Designing a minibinder against a gammaproteobacterial RNA-binding protein

The surface this binder covers is mostly helical, a stretch of small and nonpolar side chains with charged residues nearby, some of them in loops. It belongs to an RNA-binding protein from Gammaproteobacteria, and the binder is a minibinder of 85 residues. Every structure and outcome here is computed, and none is measured.

Target sequence: MSLSTKQKTHLRSLCHHLNPVVIVGDAGITPGVLAEITAAIAYHELVKIRLPAGDHTARRQLIDQVCTETDAVLVQTIGRTATFYRRGKKPRIVLPA

Starting binder sequence: MSKKEKEKREREIMRRIHEEALKALKEKAGEEIAKKFSSIPYEKLTPEEFIQHLLAFMKDLPPESGEAYDIVARYAVEYDREINQ

Predicted starting complex, target first:
């Protein structure tokens, strides 16, 4: 799934209302953590998660793994948080054309 | 794909994922855990509800049931990938 710049901008405007719903620990993306992220994305469409401490490369690898495993798009990173979006079958978030 | 064909595909995915997870639990986690898993009423659930029930089952597992936890987690992720293809 790909999003236009306009659509990403809209989603980013929504991110400041979000709190992390999944906390990724030092063990990284374990099967259980991935299942929690997957279920959260399926339910909320727009999901913020908190990543563990580490350098930029380590965080980017975890972000890429989430995107690959869930087919979600990265919307925003701020500090140790990342927000992901995946359109549901009955979308609750309206995206601009 | 028609709405009816899409619903049939989704029901088949749910049935198959439930069956495969149940088989794996019987083989590696034991009949008691497998029996509890078999009570998930997947035939009455929407595709969106099914993944939430899988997650709830994982959360209700006792701490010593790590293999069962991992099995259901892997099938939950597989389910999500198939249902969203």
């Amino acid at each position: 799934m790909s999003l236009s710049t306009k659509q990403k901008t809209h989603l980013r405007s929504l991110c400041h209302h979000l709190n992390p719903v999944v906390i990724v620990g030092d063990a990284g993306i374990t099967p259980g953590v991935l299942a929690e992220i997957t279920a959260a994305i399926a339910y909320h469409e727009l999901v913020k998660i908190r990543l563990p401490a580490g350098d930029h490369t380590a965080r980017r690898q975890l972000i890429d793994q989430v995107c690959t495993e869930t087919d979600a798009v990265l919307v925003q990173t701020i500090g140790r948080t990342a927000t992901f979006y995946r359109r549901g079958k009955k979308p609750r978030i309206v995206l601009p054309a | 794909m028609s709405k009816k064909e899409k619903e049939k595909r989704e029901r088949e995915i749910m049935r198959r994922i439930h069956e495969e997870a149940l088989k794996a639990l019987k083989e590696k986690a034991g009949e008691e855990i497998a029996k509890k898993f078999s009570s998930i009423p997947y035939e009455k659930l929407t595709p969106e509800e099914f993944i939430q029930h899988l997650l709830a089952f994982m959360k209700d597992l006792p701490p010593e049931s790590g293999e069962a936890y991992d099995i259901v987690a892997r099938y939950a992720v597989e389910y999500d990938r198939e249902i969203n293809q």

At the start, the binder's third and fourth helices lie against the target's helical stretch from Pro31 to Tyr43, and its first and fourth helices reach a target loop at Lys89. Edits always name binder residues. Each mutant is built on the current lead, initially the starting design, and compared with it.

What happens with Met58Gln in helix 3 and Tyr69Gly and Arg81Gln in helix 4?

Prediction: The mutant is a far poorer predicted binder, with no dependable placement on the target. In the current lead, Met58 rests on target Ala35, Tyr69 covers target Gly32, and Arg81 grazes target Glu69. Making methionine polar and removing the ring probably strips away nonpolar contact, though the edits cannot be judged separately.

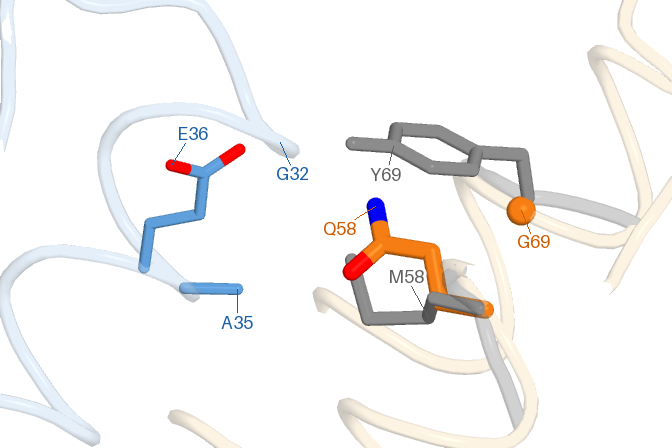
Met58Gln and Tyr69Gly, laid onto the earlier pose near target Gly32, Ala35 and Glu36, with old side chains gray, new ones orange and target residues blue. In every panel, a dashed line is a polar contact in that particular model; some don't hold up in repeat predictions, and the text doesn't count them.

How does Ile83Ala, near the end of helix 4, fare alone?

Prediction: The modelled interface deteriorates sharply, and the binder's position becomes uncertain. Ile83 hydrogen-bonds to target Lys89 through its backbone, which alanine could also do, so that contact does not explain the loss.

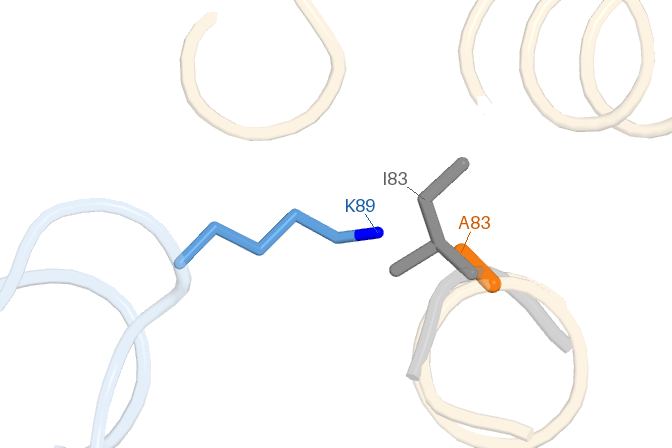
Ile83Ala beside target Lys89.

What follows from Ile51Glu, Met58Phe and Tyr79Leu?

Prediction: This is a much poorer predicted binder that finds no reliable pose. Ile51 and Met58 sit against target Ala39 and Ala35, while Tyr79 has no lasting target contact. An alanine offers a carboxylate no partner and may leave little room for a rigid ring, so either helix 3 edit could be responsible.

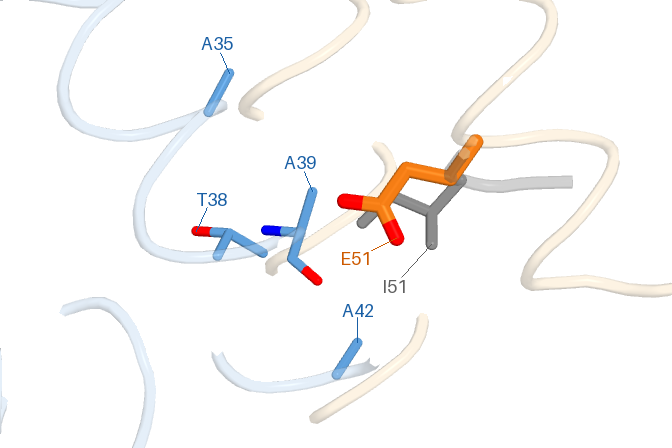
Ile51Glu, laid onto the earlier pose near target Ala35, Thr38, Ala39 and Ala42.

What do Lys6Glu, Ala76Trp and Asp80Tyr do together?

Prediction: The modelled interface deteriorates greatly, leaving no trustworthy arrangement. Glu6 would remove the like-charge pairing of Lys6 with target Lys89. However, Asp80 lies against target Thr38 and forms a salt bridge with target Arg86, which tyrosine cannot make. Tryptophan may also be too large where Ala76 just reaches target Ala35.

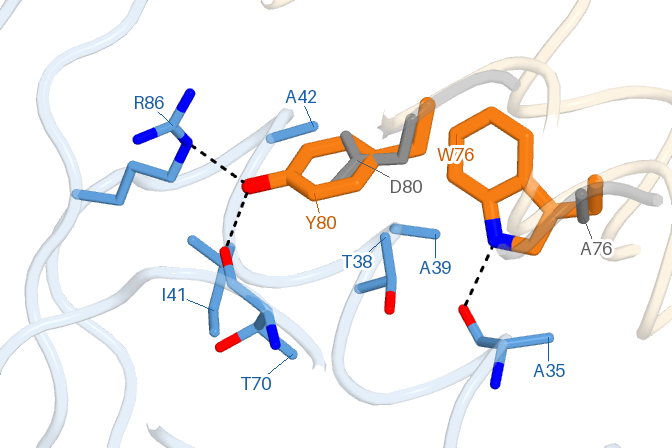
Asp80Tyr and Ala76Trp near target Ala35, Thr38, Ala39 and Arg86.

What is the effect of Tyr69His in helix 4?

Prediction: The modelled interface is about as good as before, and the starting design remains the current lead. The smaller ring only skims target Gly32. Binder Lys6 and Asp70 gain contact with target Lys89 and Pro31, respectively, while binder Gln52 lets go of target Ala39 and Tyr43, and Leu55 leaves Ala39. These gains and losses may cancel.

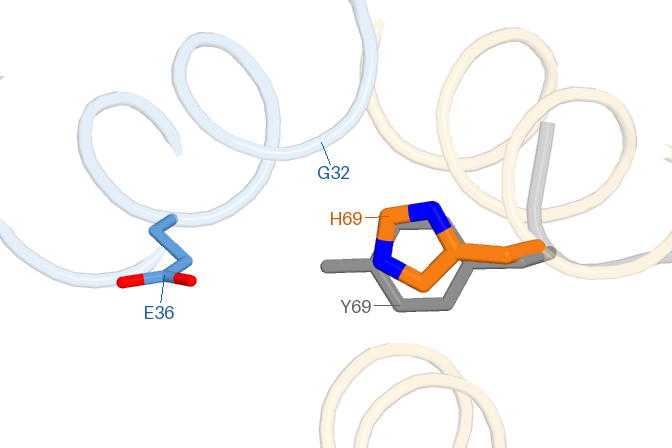
Tyr69His near target Gly32 and Glu36.

How does the combination of Lys6Arg, Ala76Ile and Ile83Ala turn out?

Prediction: The mutant is a far better predicted binder and becomes the current lead. Ile76 sits firmly on target Ala35, which alanine hardly reached. Arg6 brushes target Lys89 and Lys90, and Ala83 only grazes Lys89. Binder Asp70 gains target Pro31, while Gln52 loses its hydrogen bond to the Ala39 backbone and its contact with Tyr43. Added nonpolar packing at position 76 is a plausible cause, though it is not isolated. Ile83Ala, damaging alone, is tolerated in this company.

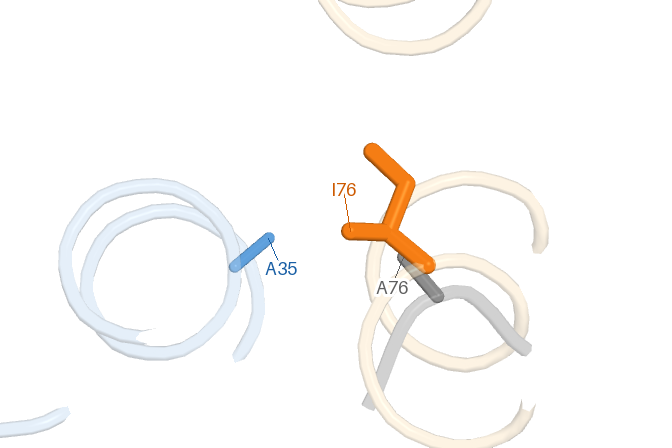
Ala76Ile beside target Ala35.

What does Tyr69His do in this background?

Prediction: The modelled interface improves, and the edit is carried forward in the current lead. Histidine again makes lighter contact with target Gly32 than tyrosine, and binder Arg74 comes away from target Pro31. These contacts do not account for the gain, but the edit's effect evidently depends on the surrounding sequence.

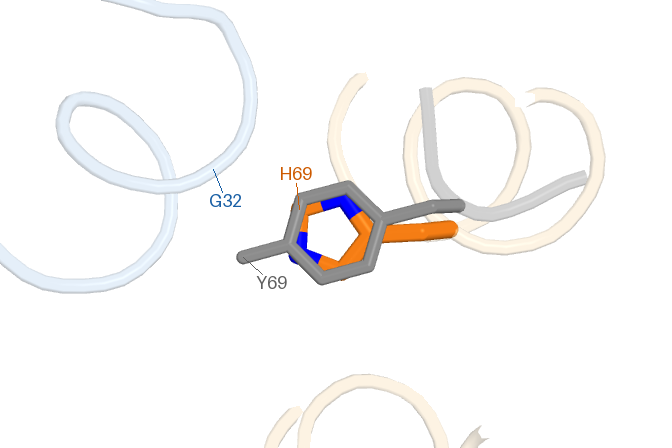
Tyr69His beside target Gly32.

What comes of His69Ser, Ala73His and Arg81Tyr, all in helix 4?

Prediction: A much poorer predicted binder results, with no convincing docked position. In the current lead, His69 skims target Gly32, Ala73 fits against target Pro31, and Arg81 forms a salt bridge with target Glu69. Tyrosine gives up that charge pair, and histidine may crowd the proline.

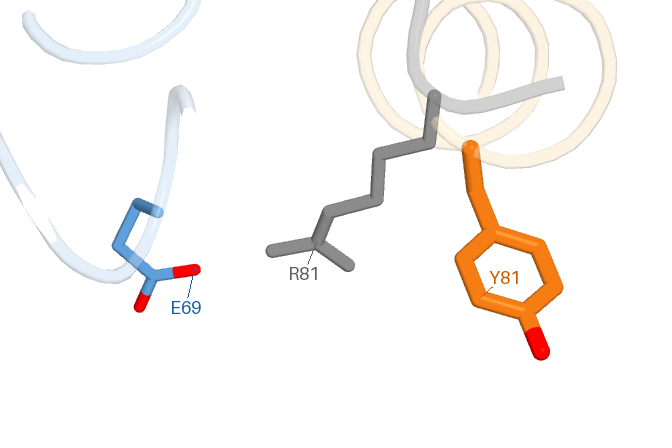
Arg81Tyr, laid onto the earlier pose beside target Glu69.

What if the only edit is Asp80Phe?

Prediction: The modelled interface deteriorates severely. Aspartate meets target Thr38 and pairs with target Arg86, whereas phenylalanine ends up against target Ala35 and Glu36 as the binder shifts. Binder Ile51, Leu55 and Met58 lose their respective contacts with Ala39, Glu36 and Ala35. The small acidic side chain appears to help hold the whole binder in register.

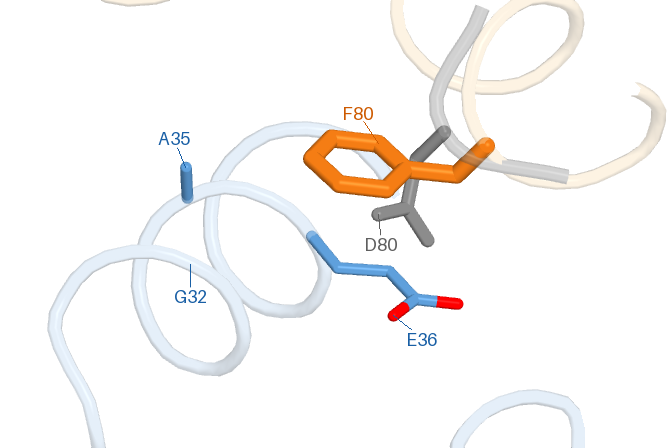
Asp80Phe near target Gly32, Ala35 and Glu36, with the old binder laid onto the new pose.

How does Asn84Gln, near the binder's C-terminus, compare?

Prediction: It makes a far poorer predicted binder, whose placement is unresolved. Asn84 lies against target Arg86. Glutamine keeps the amide and adds just a methylene, so the fit may depend on length, although the contacts do not explain so large an effect.

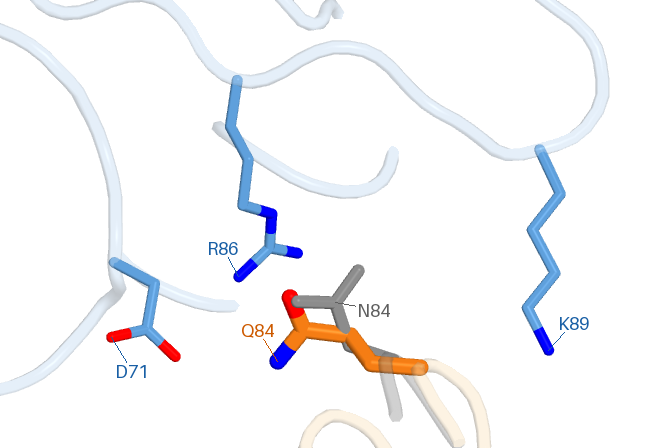
Asn84Gln near target Asp71, Arg86 and Lys89.

What about Glu10Arg, Lys59Leu and Asn84Val?

Prediction: The modelled interface deteriorates markedly. Leu59 cannot keep the salt bridge from Lys59 to target Glu36 and hardly reaches that residue. Val84 only brushes target Arg86 and Lys89, and Arg10 loses the faint contact Glu10 has with Lys89. The binder shifts, separating its Val77 from target Ala35 and breaking the backbone hydrogen bond that Ala83 makes to Lys89 in the current lead. Lost polar contacts probably contribute.

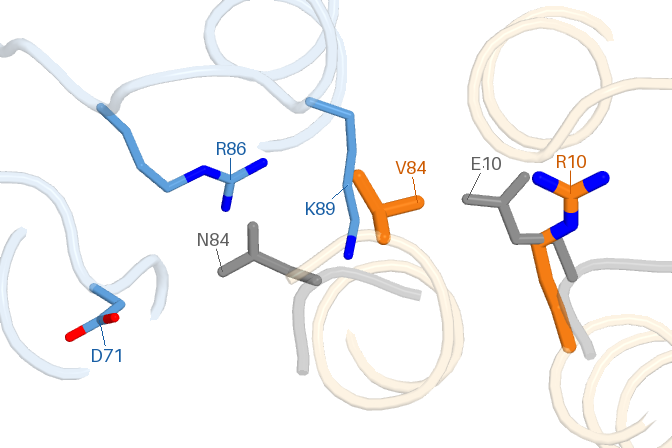
Asn84Val and Glu10Arg near target Asp71, Arg86 and Lys89.

Where do Arg6Lys, Glu82Leu and Ala83Ile leave the design?

Prediction: The modelled interface holds roughly level, and the current lead stays. Lys6 again sits near the like charge of target Lys89, Ile83 keeps the backbone hydrogen bond to it, and position 82 remains away from the target. Binder Arg74 regains target Pro31, while Lys59 loses target Glu36 and Val77 loses target Ala35. Since restoring positions 6 and 83 changes little, Ile76 looks the likelier source of the earlier large gain.

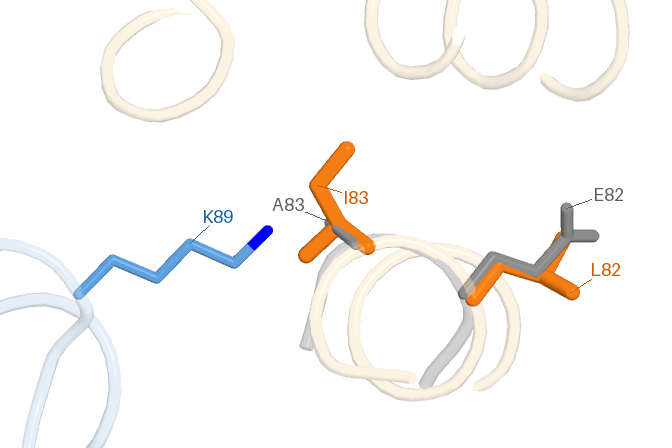
Ala83Ile and Glu82Leu near target Lys89.

What is the result of Asp70Trp, Val77Ile and Ala83Gly?

Prediction: The mutant is a much poorer predicted binder and cannot be placed with confidence. Asp70 touches target Pro31, and Val77 nestles against target Leu34 and Ala35, so larger residues may overfill both spots. Glycine could also loosen the helix end that hydrogen-bonds to target Lys89.

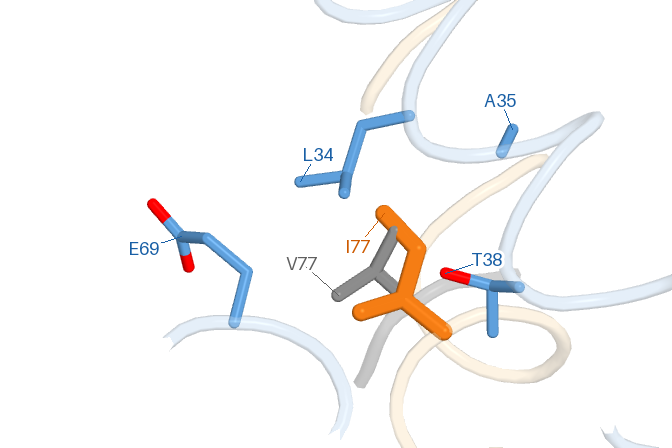
Val77Ile, laid onto the earlier pose near target Leu34, Ala35, Thr38 and Glu69.

How do Met58Phe, Asp80Glu and Ala83Glu perform?

Prediction: The modelled interface deteriorates steeply, and no clear binding mode emerges. Flexible Met58 spans target Gly32 and Ala35, which a ring may follow less well. Glu80 and Glu83 add length or charge near target Arg86 and Lys89, but opposite charges nearby are not enough to sustain this combination.

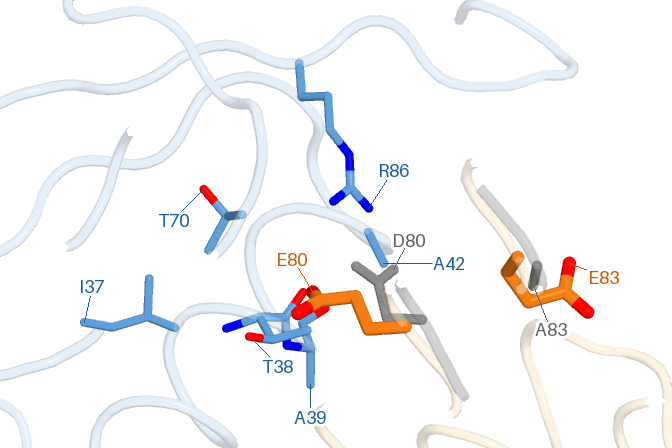
Asp80Glu and Ala83Glu, laid onto the earlier pose near target Thr38, Ala39, Ala42 and Arg86.

What changes with Asp60Val, Ile71Glu and Asp80Glu?

Prediction: This mutant is a poorer predicted binder. Glu80 lies against target Thr38 and Ala39 but lacks aspartate's salt bridge to Arg86. Binder Arg81 gains a hydrogen bond to the backbone of target Glu69, while Ile51, Met58 and Asn84 lose target Ala39, Ala35 and Arg86, respectively. The longer acid seems to misplace its charge. Positions 60 and 71 make no steady contact before or after, but could affect the binder's fold.

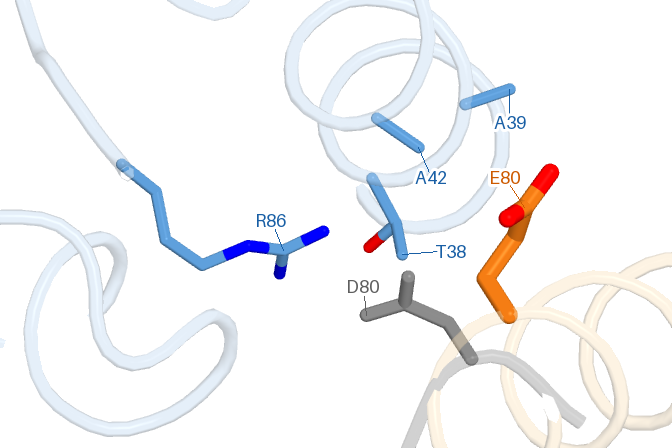
Asp80Glu near target Thr38, Ala39, Ala42 and Arg86.

What do Val77Leu, Asp80Glu and Arg81Ala bring?

Prediction: They give a far poorer predicted binder with no settled position. Alanine removes the salt bridge from Arg81 to target Glu69, glutamate may again miss target Arg86, and leucine adds bulk where valine meets target Leu34 and Ala35. The share of each edit is unknown.

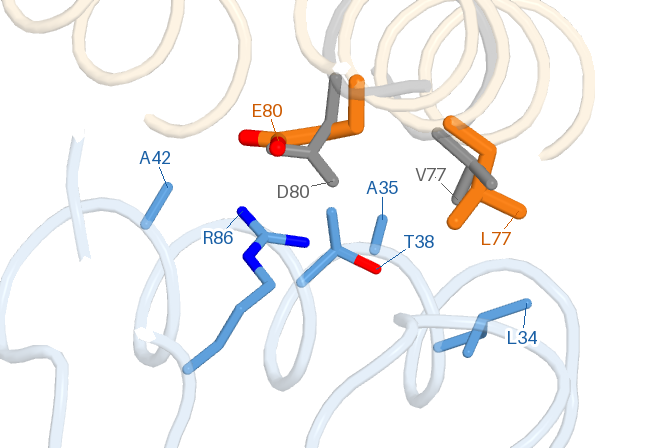
Asp80Glu and Val77Leu, laid onto the earlier pose near target Leu34, Ala35, Thr38 and Arg86.

How does Leu55Lys in helix 3 fare?

Prediction: The modelled interface deteriorates drastically, and the pose becomes unreliable. Leu55 rests against target Glu36, so lysine might seem a natural partner. The result suggests that this position needs nonpolar packing instead, and binder Lys59 already pairs with that glutamate.

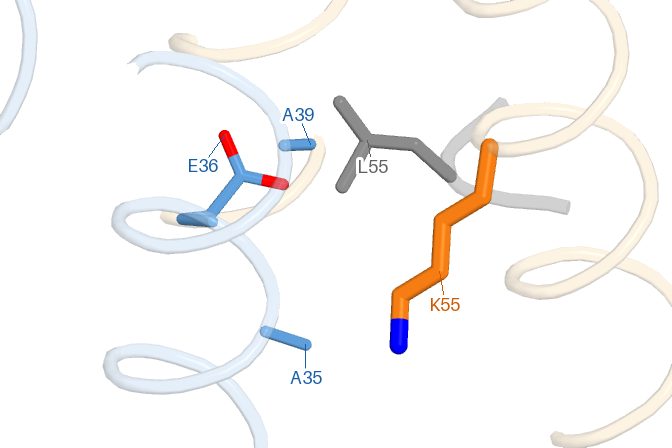
Leu55Lys near target Ala35, Glu36 and Ala39.

What happens with Ile51Glu, Gln52Glu and His69Ala?

Prediction: The mutant is a much poorer predicted binder. Ile51's packing against target Ala39 disappears, as do the light contacts of Gln52 with target Ala39 and Tyr43 and of His69 with target Gly32. None of the replacements keeps steady contact, the binder moves, and its Val77 leaves target Ala35. Adjacent acids probably suit this uncharged patch badly.

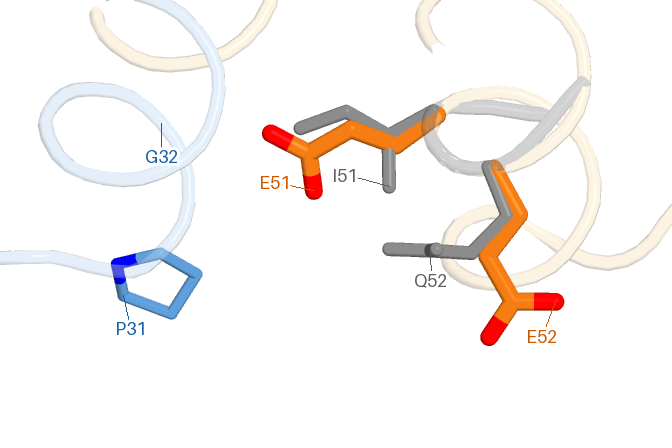
Ile51Glu and Gln52Glu, with target Pro31 and Gly32 drawn and the old binder laid onto the new pose.

What is the outcome of Leu55Arg, His69Gly and Ile76Leu?

Prediction: The modelled interface deteriorates heavily, with no credible docking. Arginine puts a charge where Leu55 meets target Glu36, echoing the lysine edit. Glycine removes the ring beside target Gly32, and leucine reshapes the contact with target Ala35, so any of the edits may contribute.

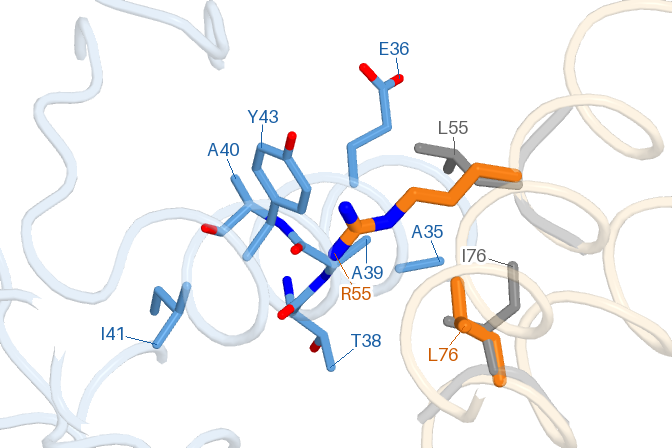
Leu55Arg and Ile76Leu, laid onto the earlier pose near target Ala35, Glu36, Thr38 and Ala39.

The best design overall carries Lys6Arg, Tyr69His, Ala76Ile and Ile83Ala. It is a far better predicted binder than the starting design, and its interface is modelled with confidence.

Final binder sequence: MSKKEREKREREIMRRIHEEALKALKEKAGEEIAKKFSSIPYEKLTPEEFIQHLLAFMKDLPPESGEAHDIVARYIVEYDREANQ

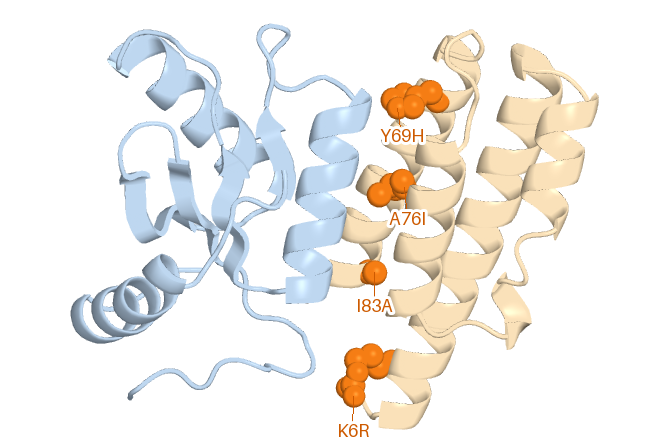
The whole final complex, with the target pale blue, the binder pale orange and the side chains that differ from the start shown as orange spheres.

What does this target want from a binder?

The predictions favor closely fitted nonpolar side chains along the target helix. Binder Met58, Ile76 and Val77 gather around target Ala35, Ile51 covers Ala39, Leu55 leans on Glu36, and small Ala73 meets Pro31 alongside Asp70. At binder position 69, histidine is favored over tyrosine in the improved background.

Around that core, they favor polar residues of the right reach: binder Asp80 and Asn84 at target Arg86, Lys59 at target Glu36, and Arg81 at target Glu69. Binder position 83 bonds to target Lys89 through its backbone, and both alanine and isoleucine serve in designs containing Ile76.

The clearest things to avoid, each tested alone, are phenylalanine at binder position 80, glutamine at 84 and lysine at 55. Mutants with several edits also argue, less directly, against glutamate at 51 or 80, extra bulk at 58, 70, 73 or 77, and removing the positive charges at 59 and 81.